The target is an antibiotic biosynthesis monooxygenase from Hyphomicrobiales. The site is a mostly helical surface with adjoining loops, and the binder is a 94-residue helical miniprotein.

Target sequence: MDNDVTVTVSLTLKPDEADRFCEVMLPELQKQTRAFKGVKSARAVRHAEHPTRVLFIDVFDSKEDVGAYFDWRKSTGDLDLLATLLSEPPTIEVWPTMAGSPG

Starting binder: MSRDEELLEFLIRWLTRKIPALERAIERQKDKIARAKSKRRRERLEQQLPLMRRFLREAKRKLREARAAPANGGGGSPDFATRVRIWLRRLIRQ

This is the structural model for those sequences.
């Protein structure tokens, strides 16, 4: 009876890296996230006014799947590379779906 | 440097870093599987290996193709530059 879990990852990219990240790295990251076990959906959105701001909105089947996913991302080195492209640390928030909400 | 050349350089840099990291991650995953104390944990860890191996194969292929891209010093013809751009965009979007 586990409700799904939404995870948001807010990035502030360096100005000279933002376009390359969005054009090259982001599509592959999204493909990988969608293929990962326990991912219901993955979206990436870019701020309407601040092109260095990117938000990932990923929905997982369970909190266990979230942990496995981030462990995997760390192990591939993608988190370390991503850190070199950011102006500040990312903000990661975990939002379990409330009981009775459709999700 | 043209925009396509910048994207290609970034792709090569990213994949060059990612491939060894992913190879190490696969070896660590095998070690975790060998040490797993329950069938449930072992099966969960084992489910990730095919995906990790697929991503490694795809990264290696993309890097080989990116390095095989025509050199930026030889192609003066508009048709040649157009083909390089189409090839690069397909490789990135693959």
């Amino acid at each position: 009876m586990d409700n799904d879990v939404t995870v948001t990852v807010s990035l502030t990219l360096k100005p000279d890296e933002a376009d390359r990240f969005c054009e090259v790295m982001l599509p592959e990251l999204q493909k990988q996230t969608r293929a990962f076990k326990g991912v219901k959906s993955a979206r990436a959105v870019r701020h309407a006014e601040h092109p260095t701001r990117v938000l990932f909105i990923d929905v997982f089947d369970s909190k266990e799947d979230v942990g496995a996913y981030f462990d995997w991302r760390k192990s591939t080195g993608d988190l370390d590379l991503l850190a070199t492209l950011l102006s500040e640390p990312p903000t990661i928030e975990v939002w379990p779906t409330m009981a009775g909400s459709p999700g | 440097m043209s925009r396509d050349e910048e994207l290609l350089e970034f792709l090569i840099r990213w994949l060059t870093r990612k491939i060894p990291a992913l190879e190490r991650a696969i070896e660590r995953q095998k070690d975790k599987i060998a040490r797993a104390k329950s069938k449930r944990r072992r099966e969960r860890l084992e489910q990730q290996l095919p995906l990790m191996r697929r991503f490694l194969r795809e990264a290696k292929r993309k890097l080989r193709e990116a390095r095989a891209a025509p050199a930026n010093g030889g192609g003066g013809s508009p048709d040649f530059a157009t083909r390089v751009r189409i090839w690069l965009r397909r490789l990135i979007r693959q």

All structures and binding effects here are predicted, not measured. Each candidate mutates the incumbent, the best binder so far, beginning with the starting design.

## Candidate 1

Problem: Binder Ala21 rests against target Thr76. Could you tell me whether mutating alanine 21 to tyrosine improves affinity?

Solution: No, predicted affinity is steady, and the incumbent stays. The ring also reaches target Gly77, which apparently adds little here.

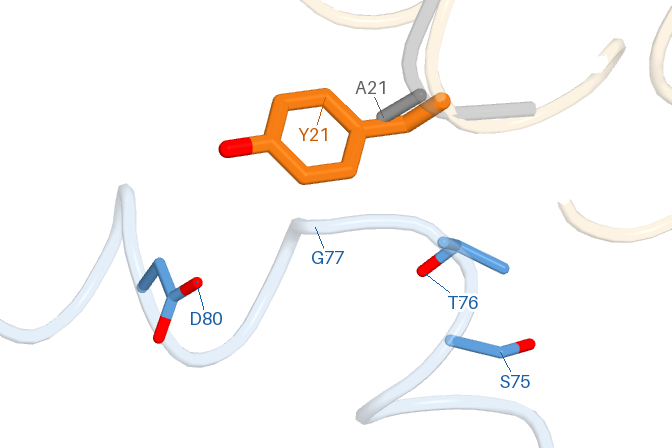
Alanine 21 (gray) to tyrosine (orange), with target Ser75, Thr76, Gly77 and Asp80 in blue. These views use one predicted model apiece and draw its polar contacts as dashes; the text counts only contacts that most of the models share.

## Candidate 2

Problem: Binder Gln48 grazes target Phe36 and Ala68. Should glutamine 48 to asparagine be avoided?

Solution: Not necessarily; it is predicted to be neutral, and is not kept. The shorter amide settles against target Phe36 without evident benefit.

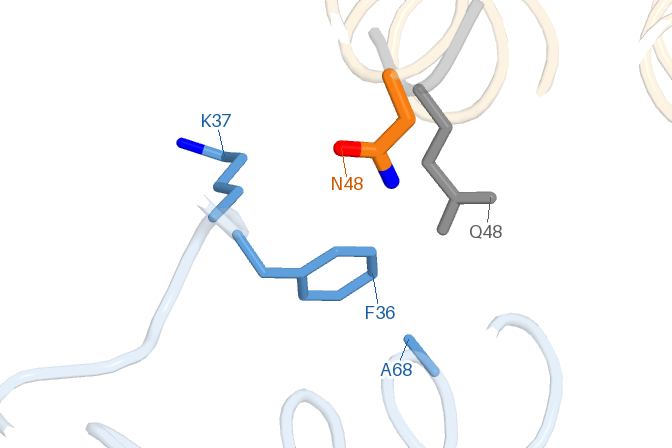
Glutamine 48 to asparagine, near target Phe36, Lys37 and Ala68.

## Candidate 3

Problem: Binder Leu22 touches target Thr76, binder Leu51 meets target Ala35 and Phe36, and binder Glu58 pairs with target Lys31 near target Glu28. Is a variant with leucine 22 to glutamine, leucine 51 to methionine and glutamate 58 to tyrosine stronger than the incumbent?

Solution: No, it is predicted weaker and is dropped. Glutamine keeps the old contact and methionine adds target Trp72, but tyrosine only skims target Glu28. Losing the salt bridge may contribute, as may losing a hydrogen bond from binder Trp14 to target Asp78.

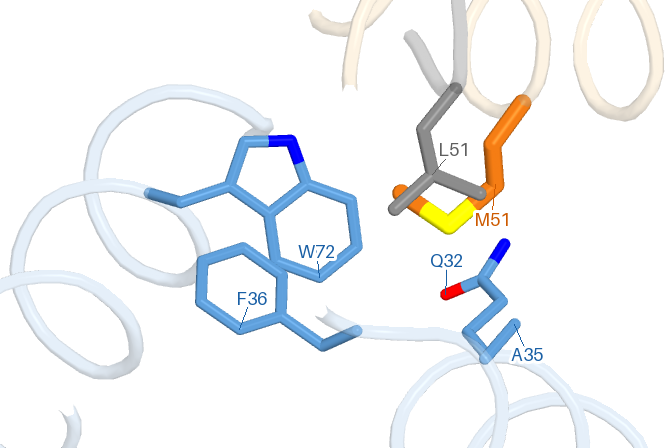
Leucine 51 to methionine, among target Gln32, Ala35, Phe36 and Trp72.

## Candidate 4

Problem: Binder Trp14 contacts target Val24, Met25, Glu28 and Leu81 and hydrogen-bonds to target Asp78. Binder Arg17 and Ala21 touch target Leu81 and Thr76, respectively. Do tryptophan 14 to phenylalanine, arginine 17 to lysine and alanine 21 to tyrosine improve affinity?

Solution: No, computed affinity drops, so the incumbent stays. Lysine keeps its contact and tyrosine reaches further, but phenylalanine retains only target Met25 and cannot donate a hydrogen bond. That loss is a possible cause, though it is not isolated.

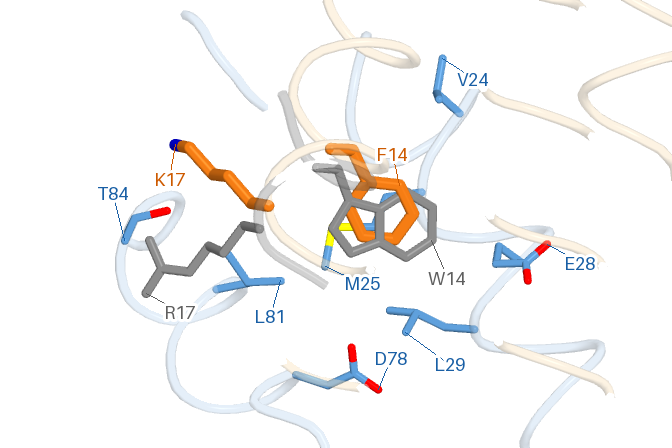
Tryptophan 14 to phenylalanine and arginine 17 to lysine, near target Val24, Met25, Glu28, Asp78 and Leu81.

## Candidate 5

Problem: Binder Met52 lies against target Trp72. Should methionine 52 to threonine be avoided?

Solution: No, it boosts predicted binding, and this candidate becomes the incumbent. Threonine hydrogen-bonds to target Trp72, and binder Gln48 settles against target Phe36, although binder Trp14 loses its hydrogen bond. A small hydroxyl-bearing side chain probably suits the target's indole better than a long, flexible one.

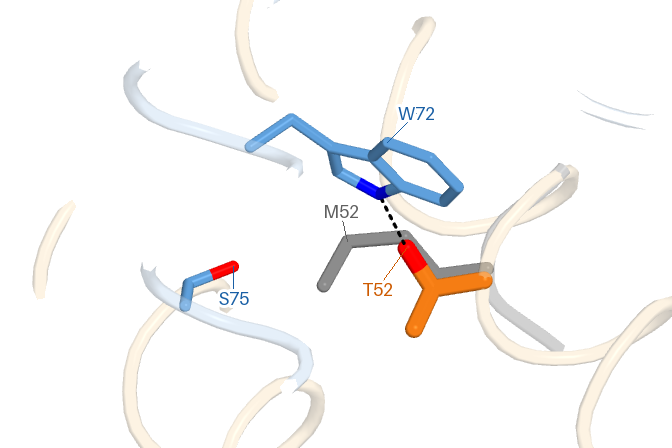
Methionine 52 to threonine, beside target Trp72 and Ser75.

## Candidate 6

Problem: Binder Ala21 now only brushes target Ser75, Thr76 and Gly77. Binder Phe55 meets target Gln32 and Trp72, and binder Ile92 touches target Val24. Do alanine 21 to tyrosine, phenylalanine 55 to isoleucine and isoleucine 92 to lysine make a stronger binder?

Solution: Yes, it is predicted stronger, and all three join Thr52 in the incumbent. Tyrosine covers target Thr76, Gly77 and Leu81, isoleucine keeps phenylalanine's partners, and lysine makes no lasting contact. Binder Leu51 also gains target Trp72. Better packing may outweigh binder Glu58's lost salt bridge, but no single mutation can take the credit.

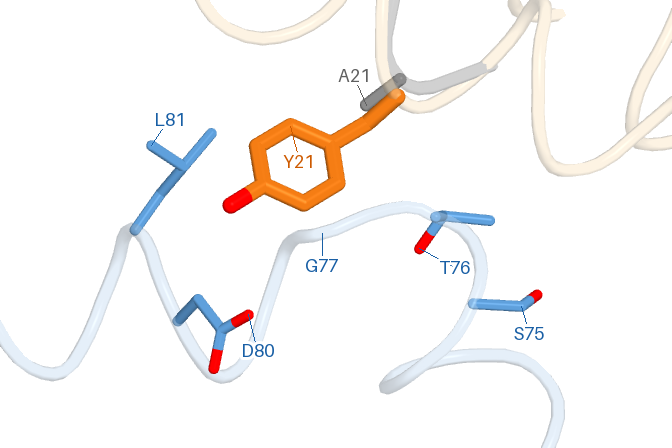
Alanine 21 to tyrosine, near target Thr76, Gly77 and Leu81.

## Candidate 7

Problem: Binder Ala25 touches target Ser75, whose backbone hydrogen-bonds to binder Arg28. Binder Leu51 sits among target Ala35, Phe36 and Trp72. Do alanine 25 to proline, arginine 28 to methionine and leucine 51 to alanine improve affinity?

Solution: No, predicted affinity drops sharply, and none is kept. The binder cannot be placed reliably, so its contacts are unknown. Proline may disrupt the first helix, while the other mutations remove a hydrogen-bond donor and nonpolar bulk.

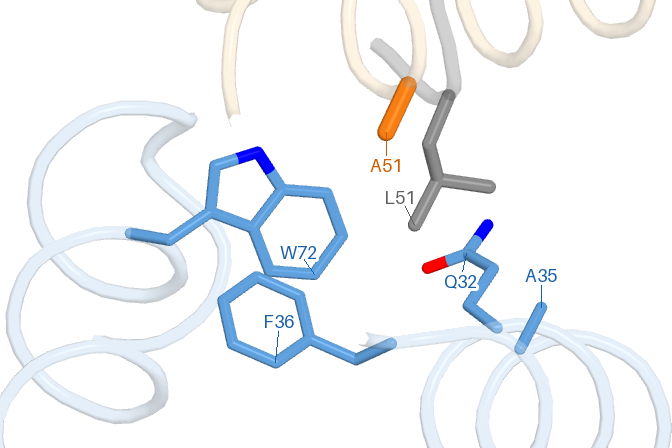
Leucine 51 to alanine, with target Gln32, Ala35, Phe36 and Trp72.

## Candidate 8

Problem: Binder Glu6 scarcely reaches target Arg20. Should glutamate 6 to arginine be avoided?

Solution: Not necessarily; modelled binding is unchanged, as is the incumbent. Arginine also makes only glancing contact, suggesting a peripheral position. A new salt bridge from binder Arg13 to target Glu17 brings no clear gain.

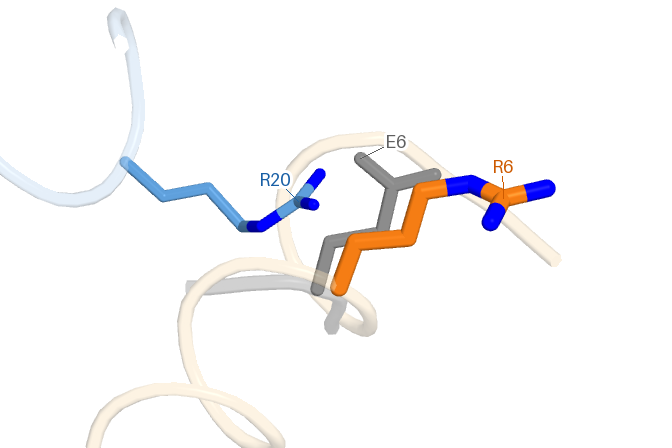
Glutamate 6 to arginine, near target Arg20.

## Candidate 9

Problem: Binder Arg17 touches target Leu81, binder Tyr21 covers target Thr76, Gly77 and Leu81, and binder Thr52 hydrogen-bonds to target Trp72. Is a variant with arginine 17 to alanine, tyrosine 21 to lysine and threonine 52 to tyrosine stronger?

Solution: No, it is predicted far weaker and is discarded. Alanine hardly reaches target Leu81, and lysine keeps only target Gly77. The new tyrosine contacts target Trp72 and Thr76, but its hydrogen bond goes to target Ser75. Thinner packing around target Leu81 and the altered bonding may both hurt.

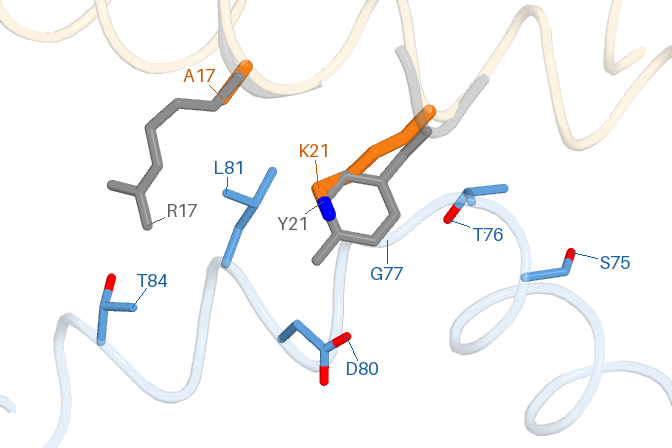
Tyrosine 21 to lysine and arginine 17 to alanine, near target Thr76, Gly77 and Leu81.

## Candidate 10

Problem: Binder Arg3 forms a salt bridge with target Glu23. Could you tell me whether arginine 3 to lysine improves affinity?

Solution: No, expected affinity is steady, so arginine stays. Lysine makes the same bridge, suggesting that either positive side chain serves.

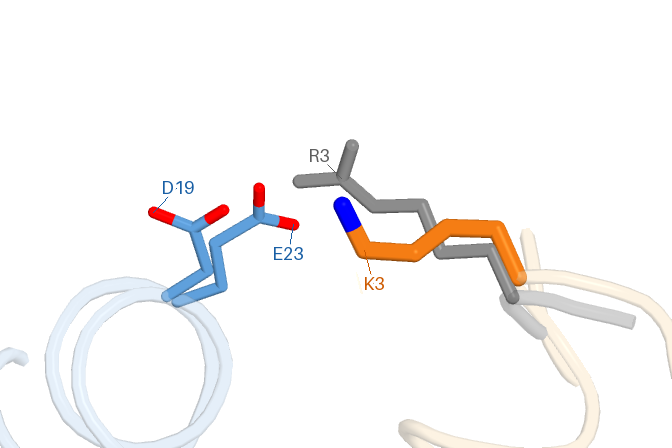
Arginine 3 to lysine, beside target Asp19 and Glu23.

## Candidate 11

Problem: Binder Leu7 contacts target Arg20, Glu23 and Val24. Binder Arg44 touches target Ala68 and bridges to target Glu64 and Asp65, while binder Lys62 pairs with target Glu28. Should leucine 7 to lysine, arginine 44 to proline and lysine 62 to phenylalanine be avoided?

Solution: Not necessarily; together they are predicted neutral, and the incumbent holds. Proline and phenylalanine make no stable contact, but the new lysine pairs with target Glu23 and still touches target Val24. This may offset the losses, along with added packing and a restored hydrogen bond from binder Trp14.

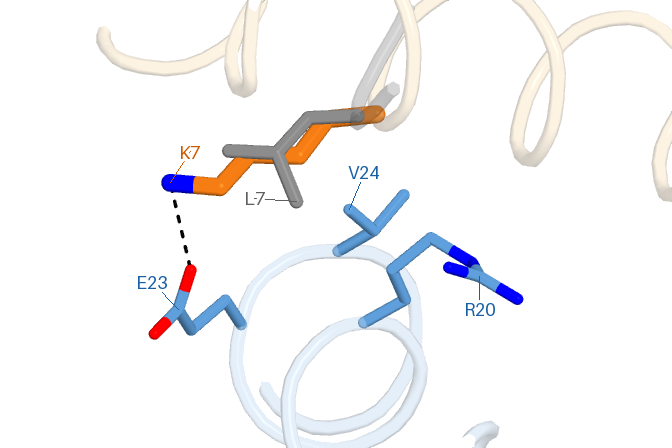
Leucine 7 to lysine, beside target Arg20, Glu23 and Val24.

## Candidate 12

Problem: Binder Glu6 grazes target Arg20, binder Ile55 meets target Gln32 and Trp72, and binder Leu91 touches target Glu28. Do glutamate 6 to histidine, isoleucine 55 to valine and leucine 91 to phenylalanine make a stronger binder?

Solution: No, computed binding is equivalent, and none is adopted. Each replacement keeps its predecessor's partners, which probably explains the tie.

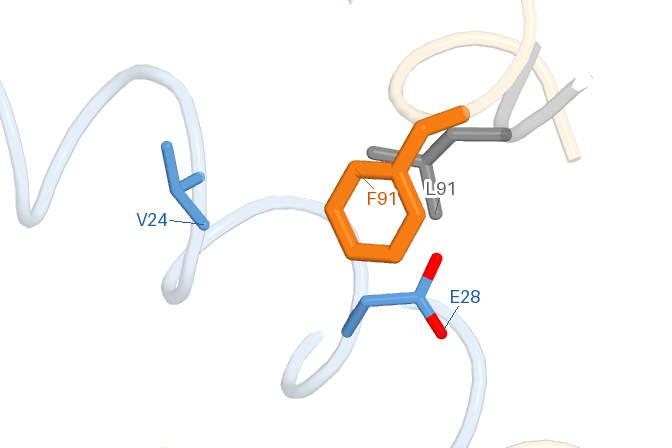
Leucine 91 to phenylalanine, near target Val24 and Glu28.

## Candidate 13

Problem: Binder Phe10 nestles among target Arg20, Phe21, Val24, Met25 and Leu85. Binder Leu11 touches target Val24, and binder Tyr21 covers target Thr76, Gly77 and Leu81. Do phenylalanine 10 to methionine, leucine 11 to phenylalanine and tyrosine 21 to glutamine improve affinity?

Solution: No, predicted affinity drops, and the incumbent stays. The new phenylalanine keeps target Val24, but methionine retains only target Arg20 and glutamine just brushes target Thr76. Reduced cover of the nonpolar surface is the likely cost.

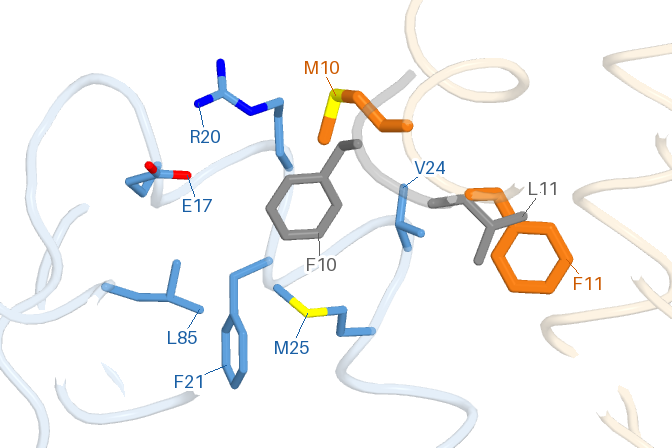
Phenylalanine 10 to methionine and leucine 11 to phenylalanine, near target Arg20, Phe21, Val24, Met25 and Leu85.

## Candidate 14

Problem: Binder Phe10 covers the patch around target Met25, and binder Thr52 hydrogen-bonds to target Trp72. Binder Lys18 pairs with target Asp78, touches target Leu81 and hydrogen-bonds to target Thr76's backbone. Should phenylalanine 10 to glutamine, lysine 18 to histidine and threonine 52 to valine be avoided?

Solution: Yes, together they cut predicted binding steeply and are rejected. No trustworthy arrangement of the complex emerges, so contacts offer no explanation. Removing a nonpolar ring, a positive charge and a hydroxyl plausibly loosens several anchors at once.

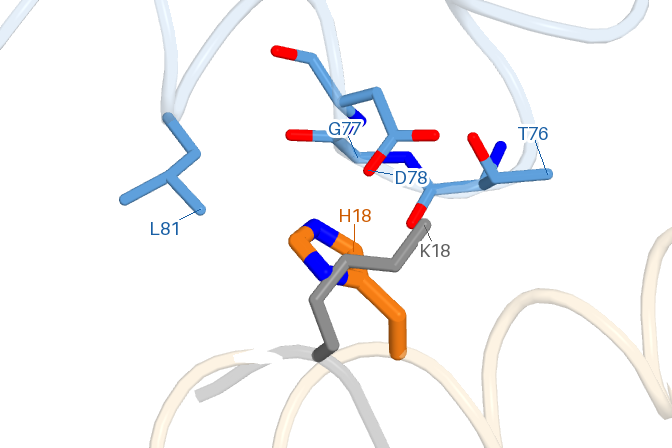
Lysine 18 to histidine, with target Thr76, Gly77, Asp78 and Leu81.

## Candidate 15

Problem: Binder Trp14 now lies against target Met25, Leu81 and Leu85. Is the tryptophan 14 to leucine variant stronger than the incumbent?

Solution: No, it is predicted equivalent, and tryptophan stays. Leucine still contacts target Met25 and Leu81, so a smaller nonpolar residue seems sufficient if it spans both.

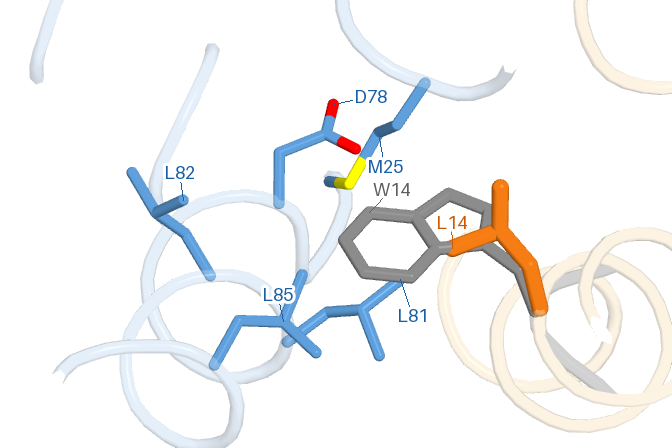
Tryptophan 14 to leucine, among target Met25, Leu81, Leu82 and Leu85.

## Candidate 16

Problem: Binder Arg17 leans on target Leu81. Could you tell me whether arginine 17 to leucine improves affinity?

Solution: No, modelled affinity is steady, and the incumbent remains. Leucine only skims target Leu81, suggesting that arginine's contact contributes little.

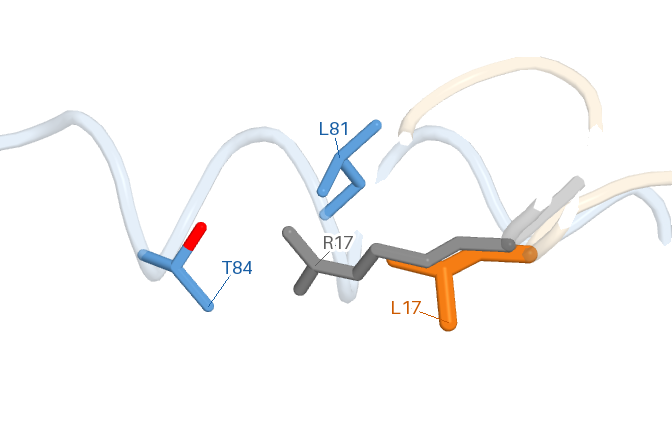
Arginine 17 to leucine, near target Leu81 and Thr84.

## Candidate 17

Problem: Binder Leu11 touches target Val24, binder Lys18 engages target Thr76, Asp78 and Leu81, and binder Leu51 meets target Ala35, Phe36 and Trp72. Should leucine 11 to methionine, lysine 18 to leucine and leucine 51 to alanine be avoided?

Solution: Yes, predicted binding drops greatly, and the set is discarded. Methionine preserves its contact, but the new leucine keeps only target Leu81 and alanine has no steady partner. Losing both lysine's polar bonds and the packing at binder position 51 is the likely cause.

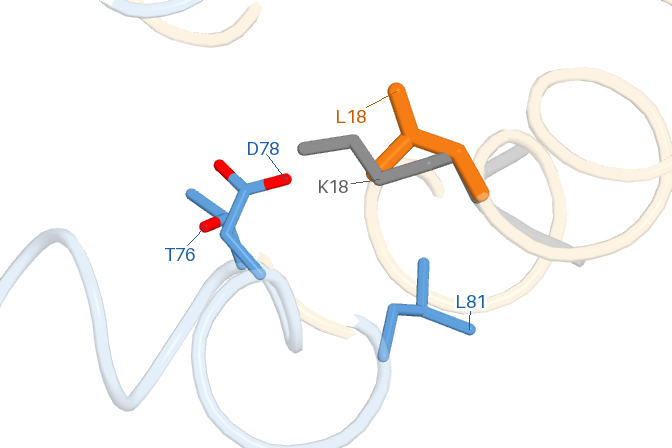
Lysine 18 to leucine, beside target Thr76, Asp78 and Leu81.

## Candidate 18

Problem: Binder Glu6 brushes target Arg20, binder Arg44 engages target Glu64, Asp65 and Ala68, and binder Gln47 touches target Lys37. Do glutamate 6 to aspartate, arginine 44 to tyrosine and glutamine 47 to aspartate make a stronger binder?

Solution: No, expected binding is equivalent, and none is kept. The aspartates form salt bridges with target Arg20 and Lys37, while tyrosine hydrogen-bonds to target Asp65 and touches target Ala68. These gains may simply balance arginine's lost bridges.

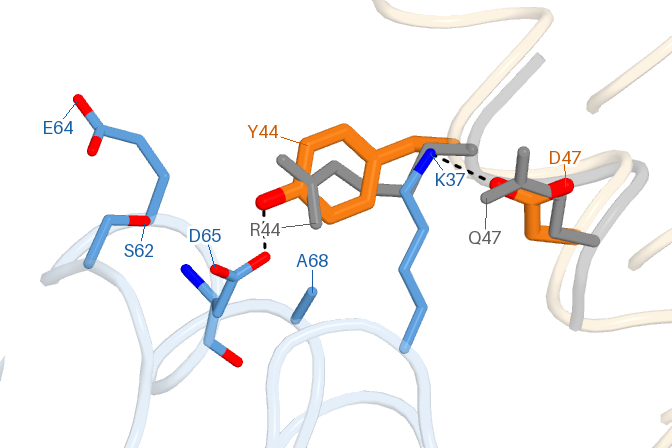
Arginine 44 to tyrosine and glutamine 47 to aspartate, near target Lys37, Glu64, Asp65 and Ala68.

## Candidate 19

Problem: Binder Arg54 only just reaches target Ala35. Does arginine 54 to lysine improve affinity?

Solution: No, predicted affinity is steady, so arginine stays. Lysine makes no lasting contact, but there is probably little to lose. A new hydrogen bond from binder Lys92 to target Glu23's backbone gives no evident advantage.

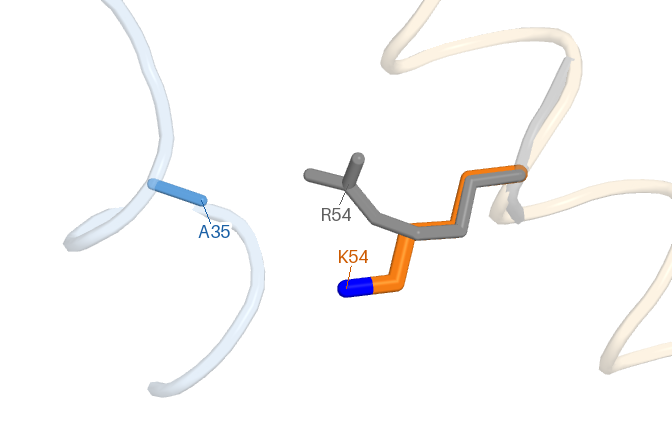
Arginine 54 to lysine, near target Ala35.

## The resulting design

Candidate 6 is the overall best, predicted to bind far better than the start. It carries alanine 21 to tyrosine, methionine 52 to threonine, phenylalanine 55 to isoleucine and isoleucine 92 to lysine.

Final binder: MSRDEELLEFLIRWLTRKIPYLERAIERQKDKIARAKSKRRRERLEQQLPLTRRILREAKRKLREARAAPANGGGGSPDFATRVRIWLRRLKRQ

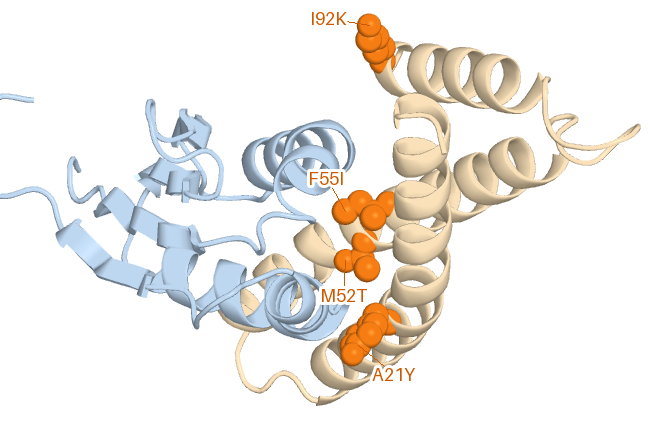
The final complex, with the target pale blue, the binder pale orange and side chains that differ from the start as orange spheres.

## What this target wants

On the binder's first helix, the predictions favor nonpolar cover for target Val24, Met25, Leu81 and Leu85, supplied by binder Phe10 and either tryptophan or leucine at position 14. They also favor a positive Lys18 facing target Asp78 and, in the final combination, binder Tyr21 over target Thr76 and Gly77.

On the second helix, they favor a small hydrogen-bonding side chain beside target Trp72: binder Thr52 is the only gain traced to one mutation. Around it, they favor aliphatic packing from binder Leu51 and isoleucine or valine at position 55. Rearranging outlying salt bridges, as at binder positions 6, 44, 47 and 62, makes little predicted difference.

The predictions disfavor combinations that shrink binder Leu51 to alanine, remove the rings of binder Phe10 or Tyr21, replace binder Lys18 or Thr52, or put proline at binder position 25. These warnings come from grouped mutations, so each one's individual cost remains uncertain.